# Fitting a helical minibinder to an acidic face of a SpoIIE family phosphatase

How can a small protein hold a surface where negative charges sit right beside greasy side chains? The target, a SpoIIE family protein phosphatase from Betaproteobacteria, presents aspartates and glutamates mixed with tryptophan and leucine. Covering nonpolar groups is usually favorable, but covering a carboxylate costs it its water, so a binder must balance packing against polar pairing.

Target sequence: MKLRLDYHASIPKDLGAPDLNEDAWSVDERTTHIALSDGASESYDSKRWAQLLVQRYADDPCTTEGWLLKDWVMDAVAAYENGIDFDALSWSKQLAFERGSFATLLTLELAENGNEVEVLSIGDCLAVHYRQGAVVFSYPFTSPEEFEERPQLLSTLRLENAFLADSDFFKQHTSKTWHVEPGDIIYLATDAVGQWLLREASADVSSFDSIQAVTTEAEFAELVLNLRAERRIKLDDSTILRLVVEND

The starting binder, 68 residues long, meets this site with two helices: KTYKGMSKSERKKLRKELLEELEEVYEKKKAVRKQLRGSGGYSEEAKEKLRKKYKKLQKEYNAILEKL

Predicted complex (target, then binder):
Amino acid sequence: MKLRLDYHASIPKDLGAPDLNEDAWSVDERTTHIALSDGASESYDSKRWAQLLVQRYADDPCTTEGWLLKDWVMDAVAAYENGIDFDALSWSKQLAFERGSFATLLTLELAENGNEVEVLSIGDCLAVHYRQGAVVFSYPFTSPEEFEERPQLLSTLRLENAFLADSDFFKQHTSKTWHVEPGDIIYLATDAVGQWLLREASADVSSFDSIQAVTTEAEFAELVLNLRAERRIKLDDSTILRLVVEND
Amino acid sequence: KTYKGMSKSERKKLRKELLEELEEVYEKKKAVRKQLRGSGGYSEEAKEKLRKKYKKLQKEYNAILEKL
């Protein structure tokens, strides 16, 4: 089987300042490695950090083996640091840089057998596996209340990534493997959209019809703006990718 | 250590050389990581050989990074 990116959309929290949107995503050439990252607001350069994480995944995918994942993250930190001439920054930017950047990482990999996907999550972006009108799985969360907890993030500050050396962290399932079938839909979403998806899915089967009816970025934008106006979604950068599982 | 007593120009040149060396080792690490991702059908001995190769490159990478 193969994946097709049906559409993607990213709706800024502040439509008047779209450059402040700190969500990033990537898809590799064969649509076998997909990443989504939500840069933490109020941190220094979280947009650049999120963009670097997703781009490095598309070019050089990480594995879920703990010490290899840790090294992959440390390579990304080095790339982030080495891409900035610290001495050329203003005093205020030097201080902000030293406070670090923080972001989530959600990845989806189509296995070589073509029958499985592997989902890796650090943070609170959500993957939802949908089949024949129903949610089959979601990861890392299964209920909308779980989004209210403070997530673990990846940082440009090496000490903030110390959890990657903790074998107990990896025992708590940083990744999941899902069996896929032709016609399955996988959504990757940032936390505001993910929370809404789980909240609406818990209402009844017909509530999923609103997201299934969305077939374009423009339709997703209209949906999000309506949900914001009705206070049914958290006001935040709102990003989604819709992936379709197809026969070869 | 390596920056002490150097001019601004000399430090910039050294940094450039170290970054080039770092990138060369990174490309080797990336190549081995790709082999590890594609090693599902490999024997455990072959997988372990790749892991040893990777760890050696990791040590080289970290040694260069410490100089930066």

All structures here are computed, and each effect is an assessment of the predicted interface, not a measurement. Every mutant is compared with the parent, the best design so far. Swaps are always in the binder.

## The loop around target Asp60

What happens when Arg37Phe, in the first helix, is combined with Leu68Gln at the binder's C-terminus?

Result: The predicted effect is strongly negative, and the mutant cannot be placed reliably on the target. In the parent, Arg37 forms a salt bridge with target Asp60, hydrogen-bonds to the backbone of Pro61, and rests against Pro61 and Thr63. Phenylalanine can make neither polar link. The binder's Leu68 only grazes target Asn82, so Arg37Phe is the likelier cause, though the swaps are not separated.

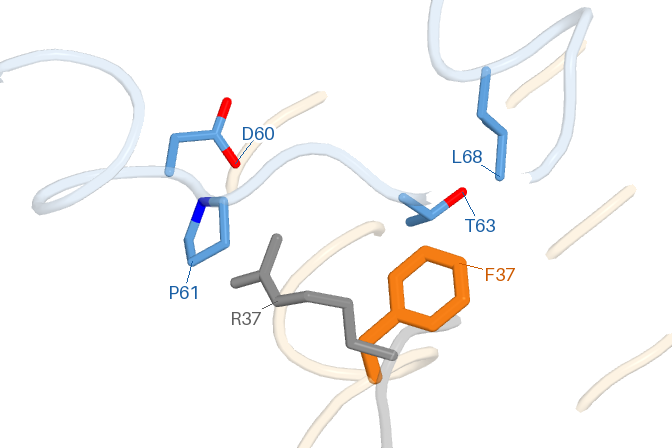
Arg37Phe near target Asp60, Pro61 and Thr63, with the old side chain in gray, the new one in orange and target residues in blue. Here and below, any dashes link polar atoms that lie close in one sampled model; the text goes by what most predictions agree on, which may be fewer bonds.

What about Arg33Glu in the first helix together with Gln58Glu in the second?

Result: Again the predicted effect is strongly negative, with no dependable bound structure. Arg33 bridges target Asp60 and Asp75 and lies against Trp72, while Gln58 hydrogen-bonds to target Asp71. Both swaps bring negative charge toward aspartates, so repulsion from either could be responsible.

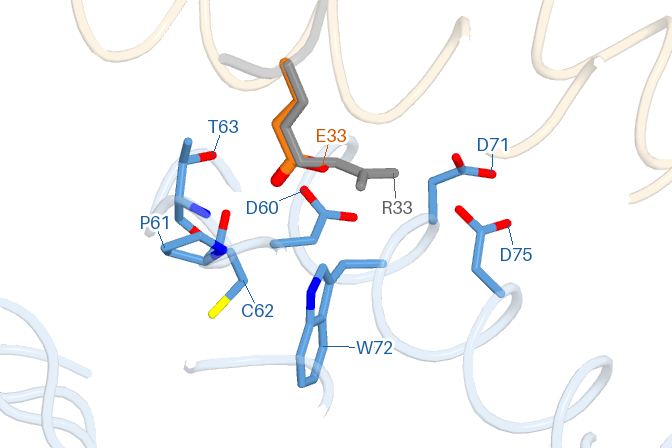
Arg33Glu, overlaid on the parent's pose, with target Asp60, Trp72 and Asp75.

How does Lys30Arg, which keeps a positive charge in the first helix, fare?

Result: The predicted effect is negative, and large. Like the lysine, Arg30 packs against target Asp60, and it adds a hydrogen bond to the backbone of Asp59. Elsewhere, binder Gln58 loses its hydrogen bond to target Asp71. These modest changes do not readily explain so large a drop.

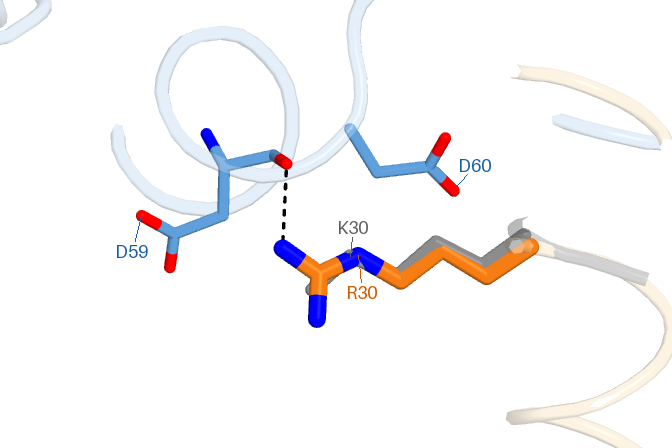
Lys30Arg beside target Asp59 and Asp60.

## The Trp67 face and the surrounding rim

What does Arg51His do in the second helix?

Result: The predicted effect is neutral, so the parent stays. Histidine keeps the arginine's contact with target Trp67 but gives up its salt bridge to Glu65. Meanwhile binder Lys30 gains a salt bridge to target Asp59, and binder Tyr61 leaves target Asp75. The bridge to Glu65 seems dispensable, or its loss is offset.

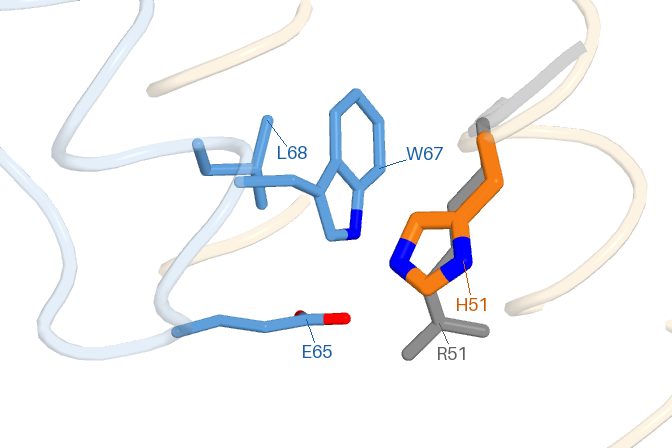
Arg51His with target Glu65, Trp67 and Leu68.

What follows from pairing Arg15Ser with Arg33Tyr, both in the first helix?

Result: This pair has a strongly negative predicted effect, leaving the binder's position uncertain. Arg15 hydrogen-bonds to the backbone of target Asn82, a reach that serine probably lacks. Tyrosine might still lie against target Trp72, but it cannot replace the salt bridges from Arg33 to Asp60 and Asp75. Either loss may contribute.

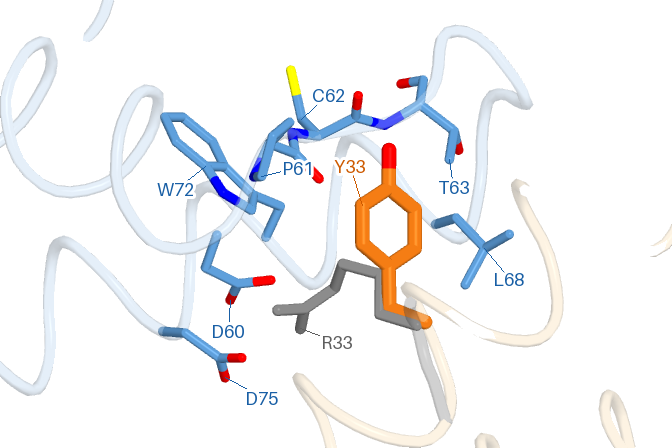
Arg33Tyr, overlaid on the parent's pose, near target Asp60, Trp72 and Asp75.

How do Lys55Leu and Gln58Met, about a turn apart in the second helix, work together?

Result: The predicted effect is clearly positive, and this mutant becomes the parent. Leu55 lies against target Trp67, as the lysine did. Met58 still packs against target Asp71, without the glutamine's hydrogen bond. Nonpolar side chains may cover the area around the tryptophan more favorably, but neither swap can be credited alone.

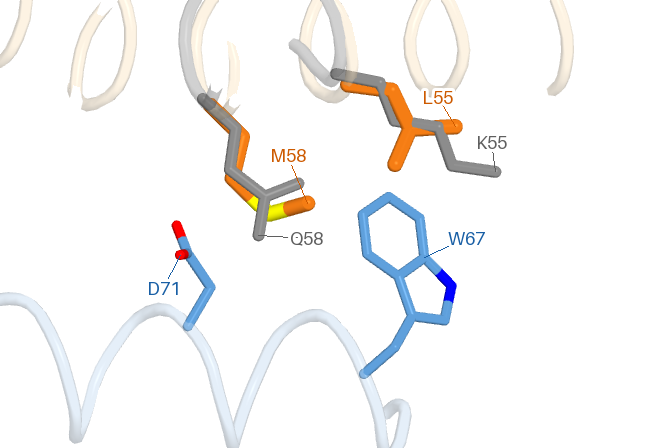
Lys55Leu and Gln58Met against target Trp67 and Asp71.

On this new parent, what does Arg37Ile do near the end of the first helix?

Result: Its predicted effect is strongly negative. Ile37 touches target Thr63 but loses the arginine's links to Asp60 and Pro61. Binder Arg33 also stops packing against target Asp60 and Trp72, although Met58 gains contact with Trp67. Arg37 appears to secure this loop with polar bonds that a hydrocarbon side chain cannot supply, which also fits the phenylalanine mutant.

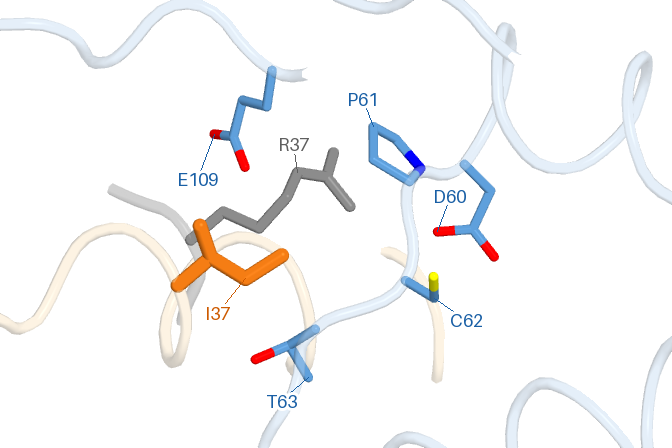
Arg37Ile beside target Asp60, Pro61 and Thr63.

And Gly38Asn, one position further along?

Result: The predicted effect is negligible, and the swap is not kept. Glycine and asparagine alike only brush target Glu112. This position seems too peripheral for the added amide to matter.

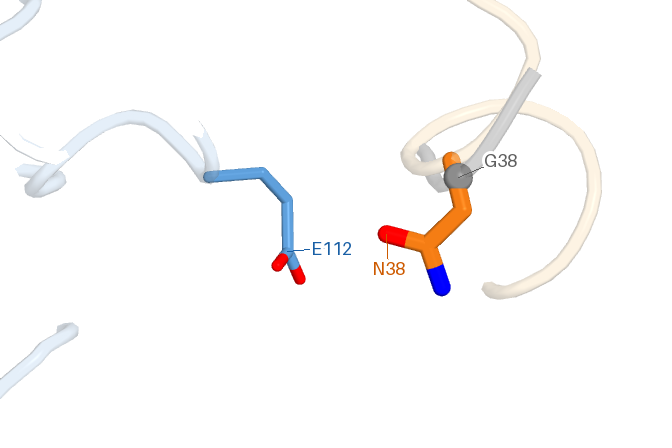
Gly38Asn near target Glu112.

## The target helix from Asp71 to Asn82

What if the first helix carries both Arg15Thr and Lys29Asn?

Result: A strongly negative effect is predicted, with no reliable placement of the binder. The parent's Lys29 forms salt bridges with target Asp71 and Asp75, which neutral asparagine cannot do. Threonine is probably too short to replace the bond from Arg15 to the backbone of target Asn82. Their shares of the loss are unknown.

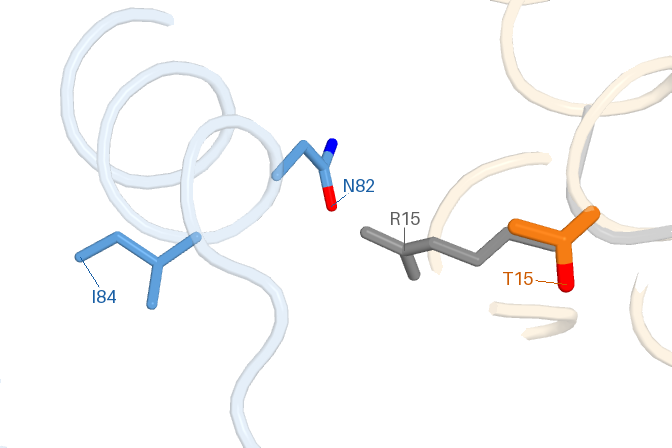
Arg15Thr, overlaid on the parent's pose, near target Asn82 and Ile84.

What does Lys29Leu do by itself?

Result: The predicted effect is strongly negative here too, and the bound arrangement becomes uncertain. Leucine offers a hydrocarbon surface but no charge to pair with target Asp71 and Asp75. Covering those carboxylates without the lysine's ammonium group is probably costly, and the same missing charge could explain the previous mutant.

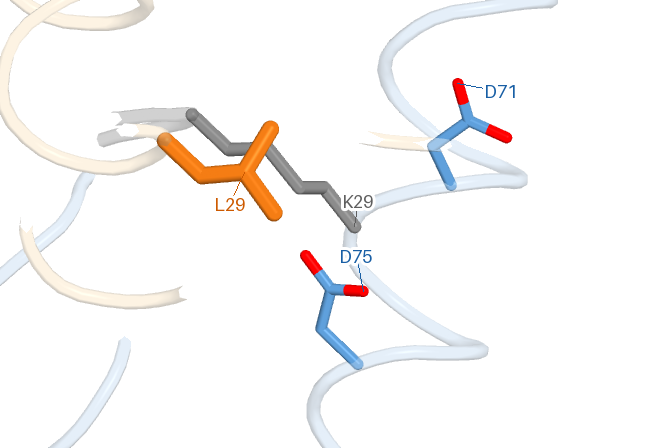
Lys29Leu facing target Asp71 and Asp75.

How does Arg15Phe fare as a single swap?

Result: The predicted effect is plainly negative. The arginine's hydrogen bond to the backbone of target Asn82 disappears, and the ring finds no lasting contact in its place. Bulk alone seems insufficient at this edge, where the parent supplies a long hydrogen-bond donor.

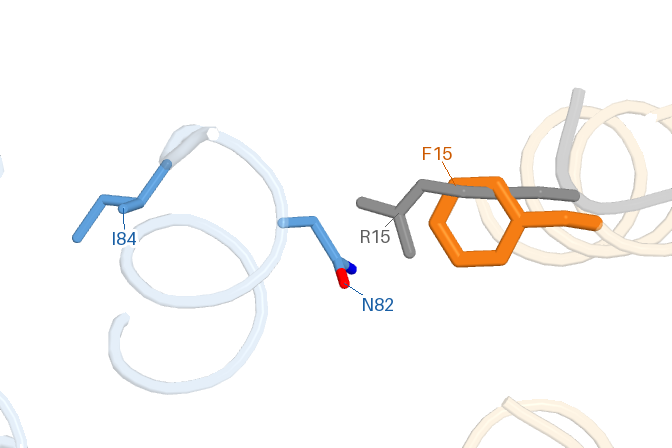
Arg15Phe near target Asn82 and Ile84.

## Across the middle of the site

What happens when Arg33Glu is made alone?

Result: The predicted effect is severely negative, and no trustworthy complex emerges. The swap puts a carboxylate where arginine joined target Asp60 and Asp75 and lay against Trp72, probably turning attraction into repulsion. This reversal could by itself account for the earlier mutant that also carried Gln58Glu.

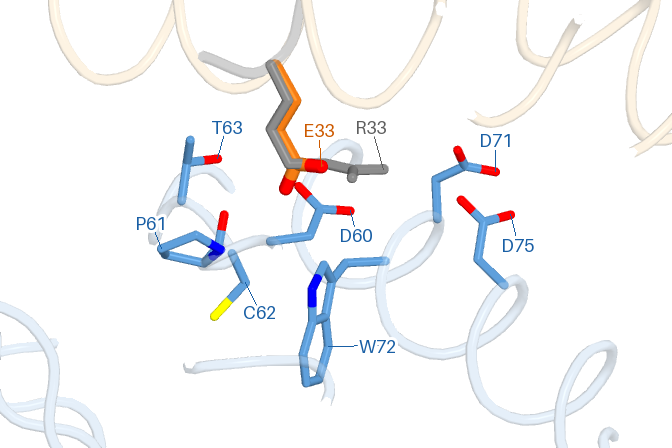
Arg33Glu, overlaid on the parent's pose, among target Asp60, Trp72 and Asp75.

What about Tyr54Glu, in the second helix?

Result: For this swap the predicted effect is strongly negative, with the binder's placement in doubt. Tyr54 packs against target Trp67, Leu68 and Asp71, and hydrogen-bonds to Asp71, so it serves both kinds of surface at once. Glutamate removes the ring and would probably repel the aspartate.

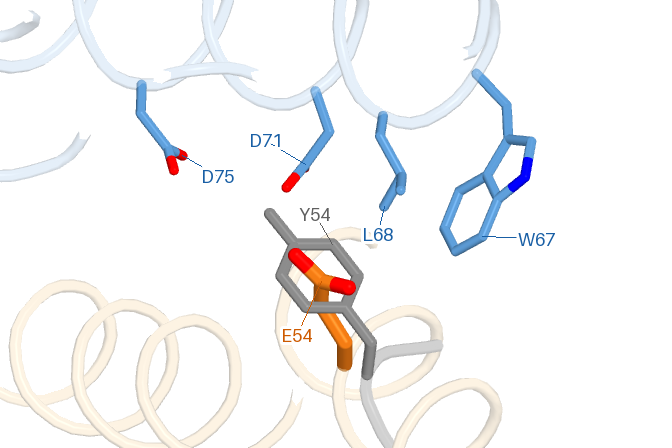
Tyr54Glu with target Trp67, Leu68 and Asp71.

How does the first helix respond to Leu36Phe and Arg37Glu together?

Result: The predicted effect is negative by a wide margin, and the complex is no longer modelled with confidence. Leu36 rests on target Leu68, where a larger ring might crowd. Glu37 would face target Asp60 with a like charge. Since losing Arg37 alone was already costly, this mutant says little about phenylalanine at position 36.

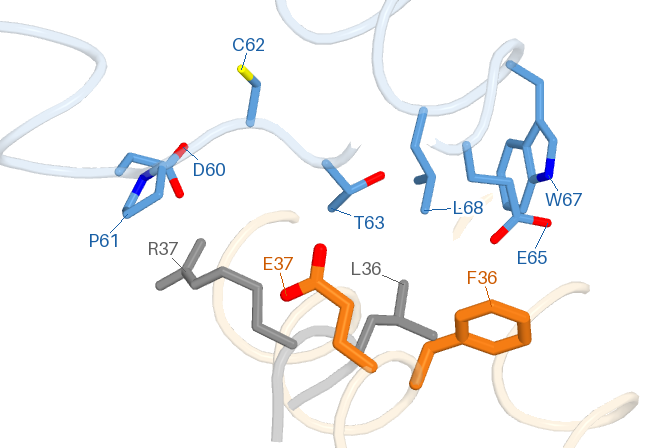
Leu36Phe and Arg37Glu near target Asp60, Pro61 and Leu68.

## The binder's second helix and its neighbors

What comes of Arg15Ser in the first helix with Leu55Met in the second?

Result: A plainly negative effect is predicted. Met55 keeps the leucine's contact with target Trp67, whereas Ser15 loses the bond to the backbone of Asn82 and makes no steady contact. The resemblance to Arg15Phe points toward position 15, without clearing the methionine. The drop is milder than when Arg15Ser accompanied Arg33Tyr on the earlier parent, suggesting that the tyrosine added to that loss.

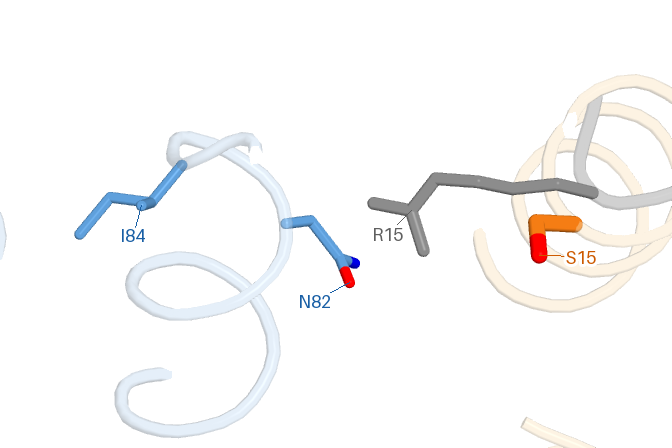
Arg15Ser near target Asn82 and Ile84.

What if Lys29Asn in the first helix is paired with Met58Arg in the second?

Result: The predicted effect is strongly negative, and the binder has no well-defined position. The salt bridges from Lys29 to target Asp71 and Asp75 cannot form with asparagine. Arginine replaces a methionine that lay against Asp71, but this nearby positive charge does not make up the loss. Whether it does harm of its own is unresolved.

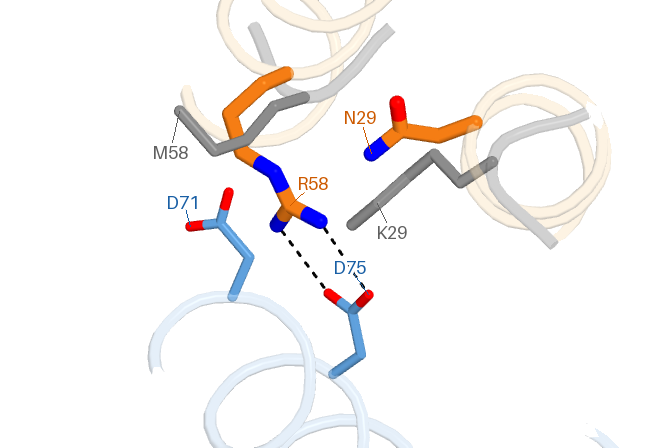
Lys29Asn and Met58Arg with target Asp71 and Asp75.

How does Tyr54Asn fare?

Result: Its predicted effect is plainly negative. Asn54 still touches target Leu68 and hydrogen-bonds to Asp71, but no longer packs against Trp67 or Asp71. Binder Arg51 also leaves Trp67, while binder Arg33 gains a salt bridge to Asp71 and stops packing against Asp60. The ring's coverage therefore seems to matter beyond the hydrogen bond. Keeping that bond and avoiding a negative charge may explain why asparagine costs less than glutamate.

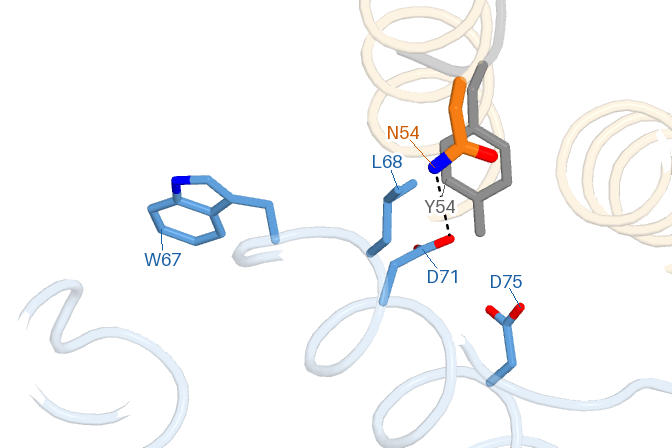
Tyr54Asn against target Trp67, Leu68 and Asp71.

What does Leu65Asn do near the end of the second helix?

Result: The predicted effect is clearly positive, and the swap is kept. The leucine rested on target Ala78, whereas Asn65 hydrogen-bonds to target Asn82. Binder Tyr26 loses its contact with target Asp75. At this edge of the site, an amide with a polar partner appears to be worth more than a small nonpolar contact.

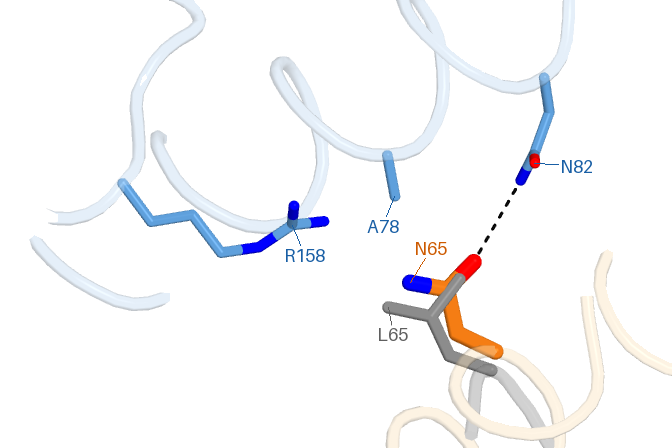
Leu65Asn near target Ala78, Asn82 and Arg158.

## What this target wants

The best design carries Lys55Leu, Gln58Met and Leu65Asn. It is predicted to be far better than the start, and its interface is modelled with confidence.

Final sequence: KTYKGMSKSERKKLRKELLEELEEVYEKKKAVRKQLRGSGGYSEEAKEKLRKKYLKLMKEYNAINEKL

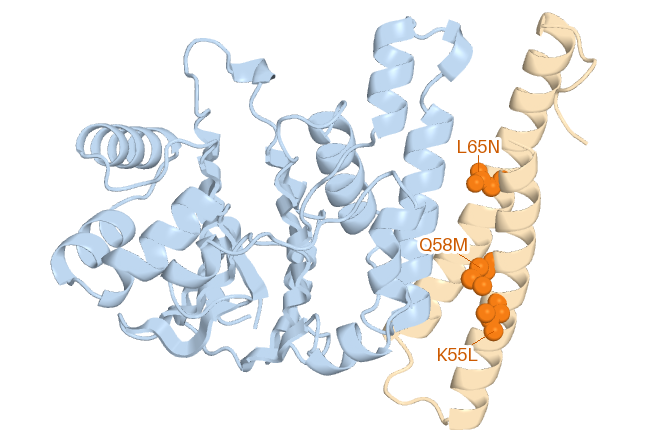
The final complex, with the target in pale blue, the binder in pale orange and the side chains that differ from the start as orange spheres.

The predictions favor long, positively charged side chains along the binder's first helix: Lys29 for target Asp71 and Asp75, Arg33 for Asp60 and Asp75, and Arg37 for Asp60 and the backbone of Pro61. They also favor Arg15, which reaches the backbone of target Asn82. Binder Leu19, Tyr26 and Tyr61 add packing, but were never swapped.

On the second helix, the predictions favor Tyr54, whose ring covers target Trp67 and Leu68 while its hydroxyl can pair with Asp71. They prefer nonpolar Leu55 and Met58, taken as a pair, and an amide at binder position 65 to meet target Asn82. Histidine at binder position 51 and asparagine at 38 make little difference.

The predictions disfavor acidic residues facing the target's aspartates, removing the charge at binder positions 29, 33 or 37, and trading away the ring at 54 or the long donor at 15. Even keeping a charge is no guarantee, since at binder position 30 they strongly prefer lysine to arginine.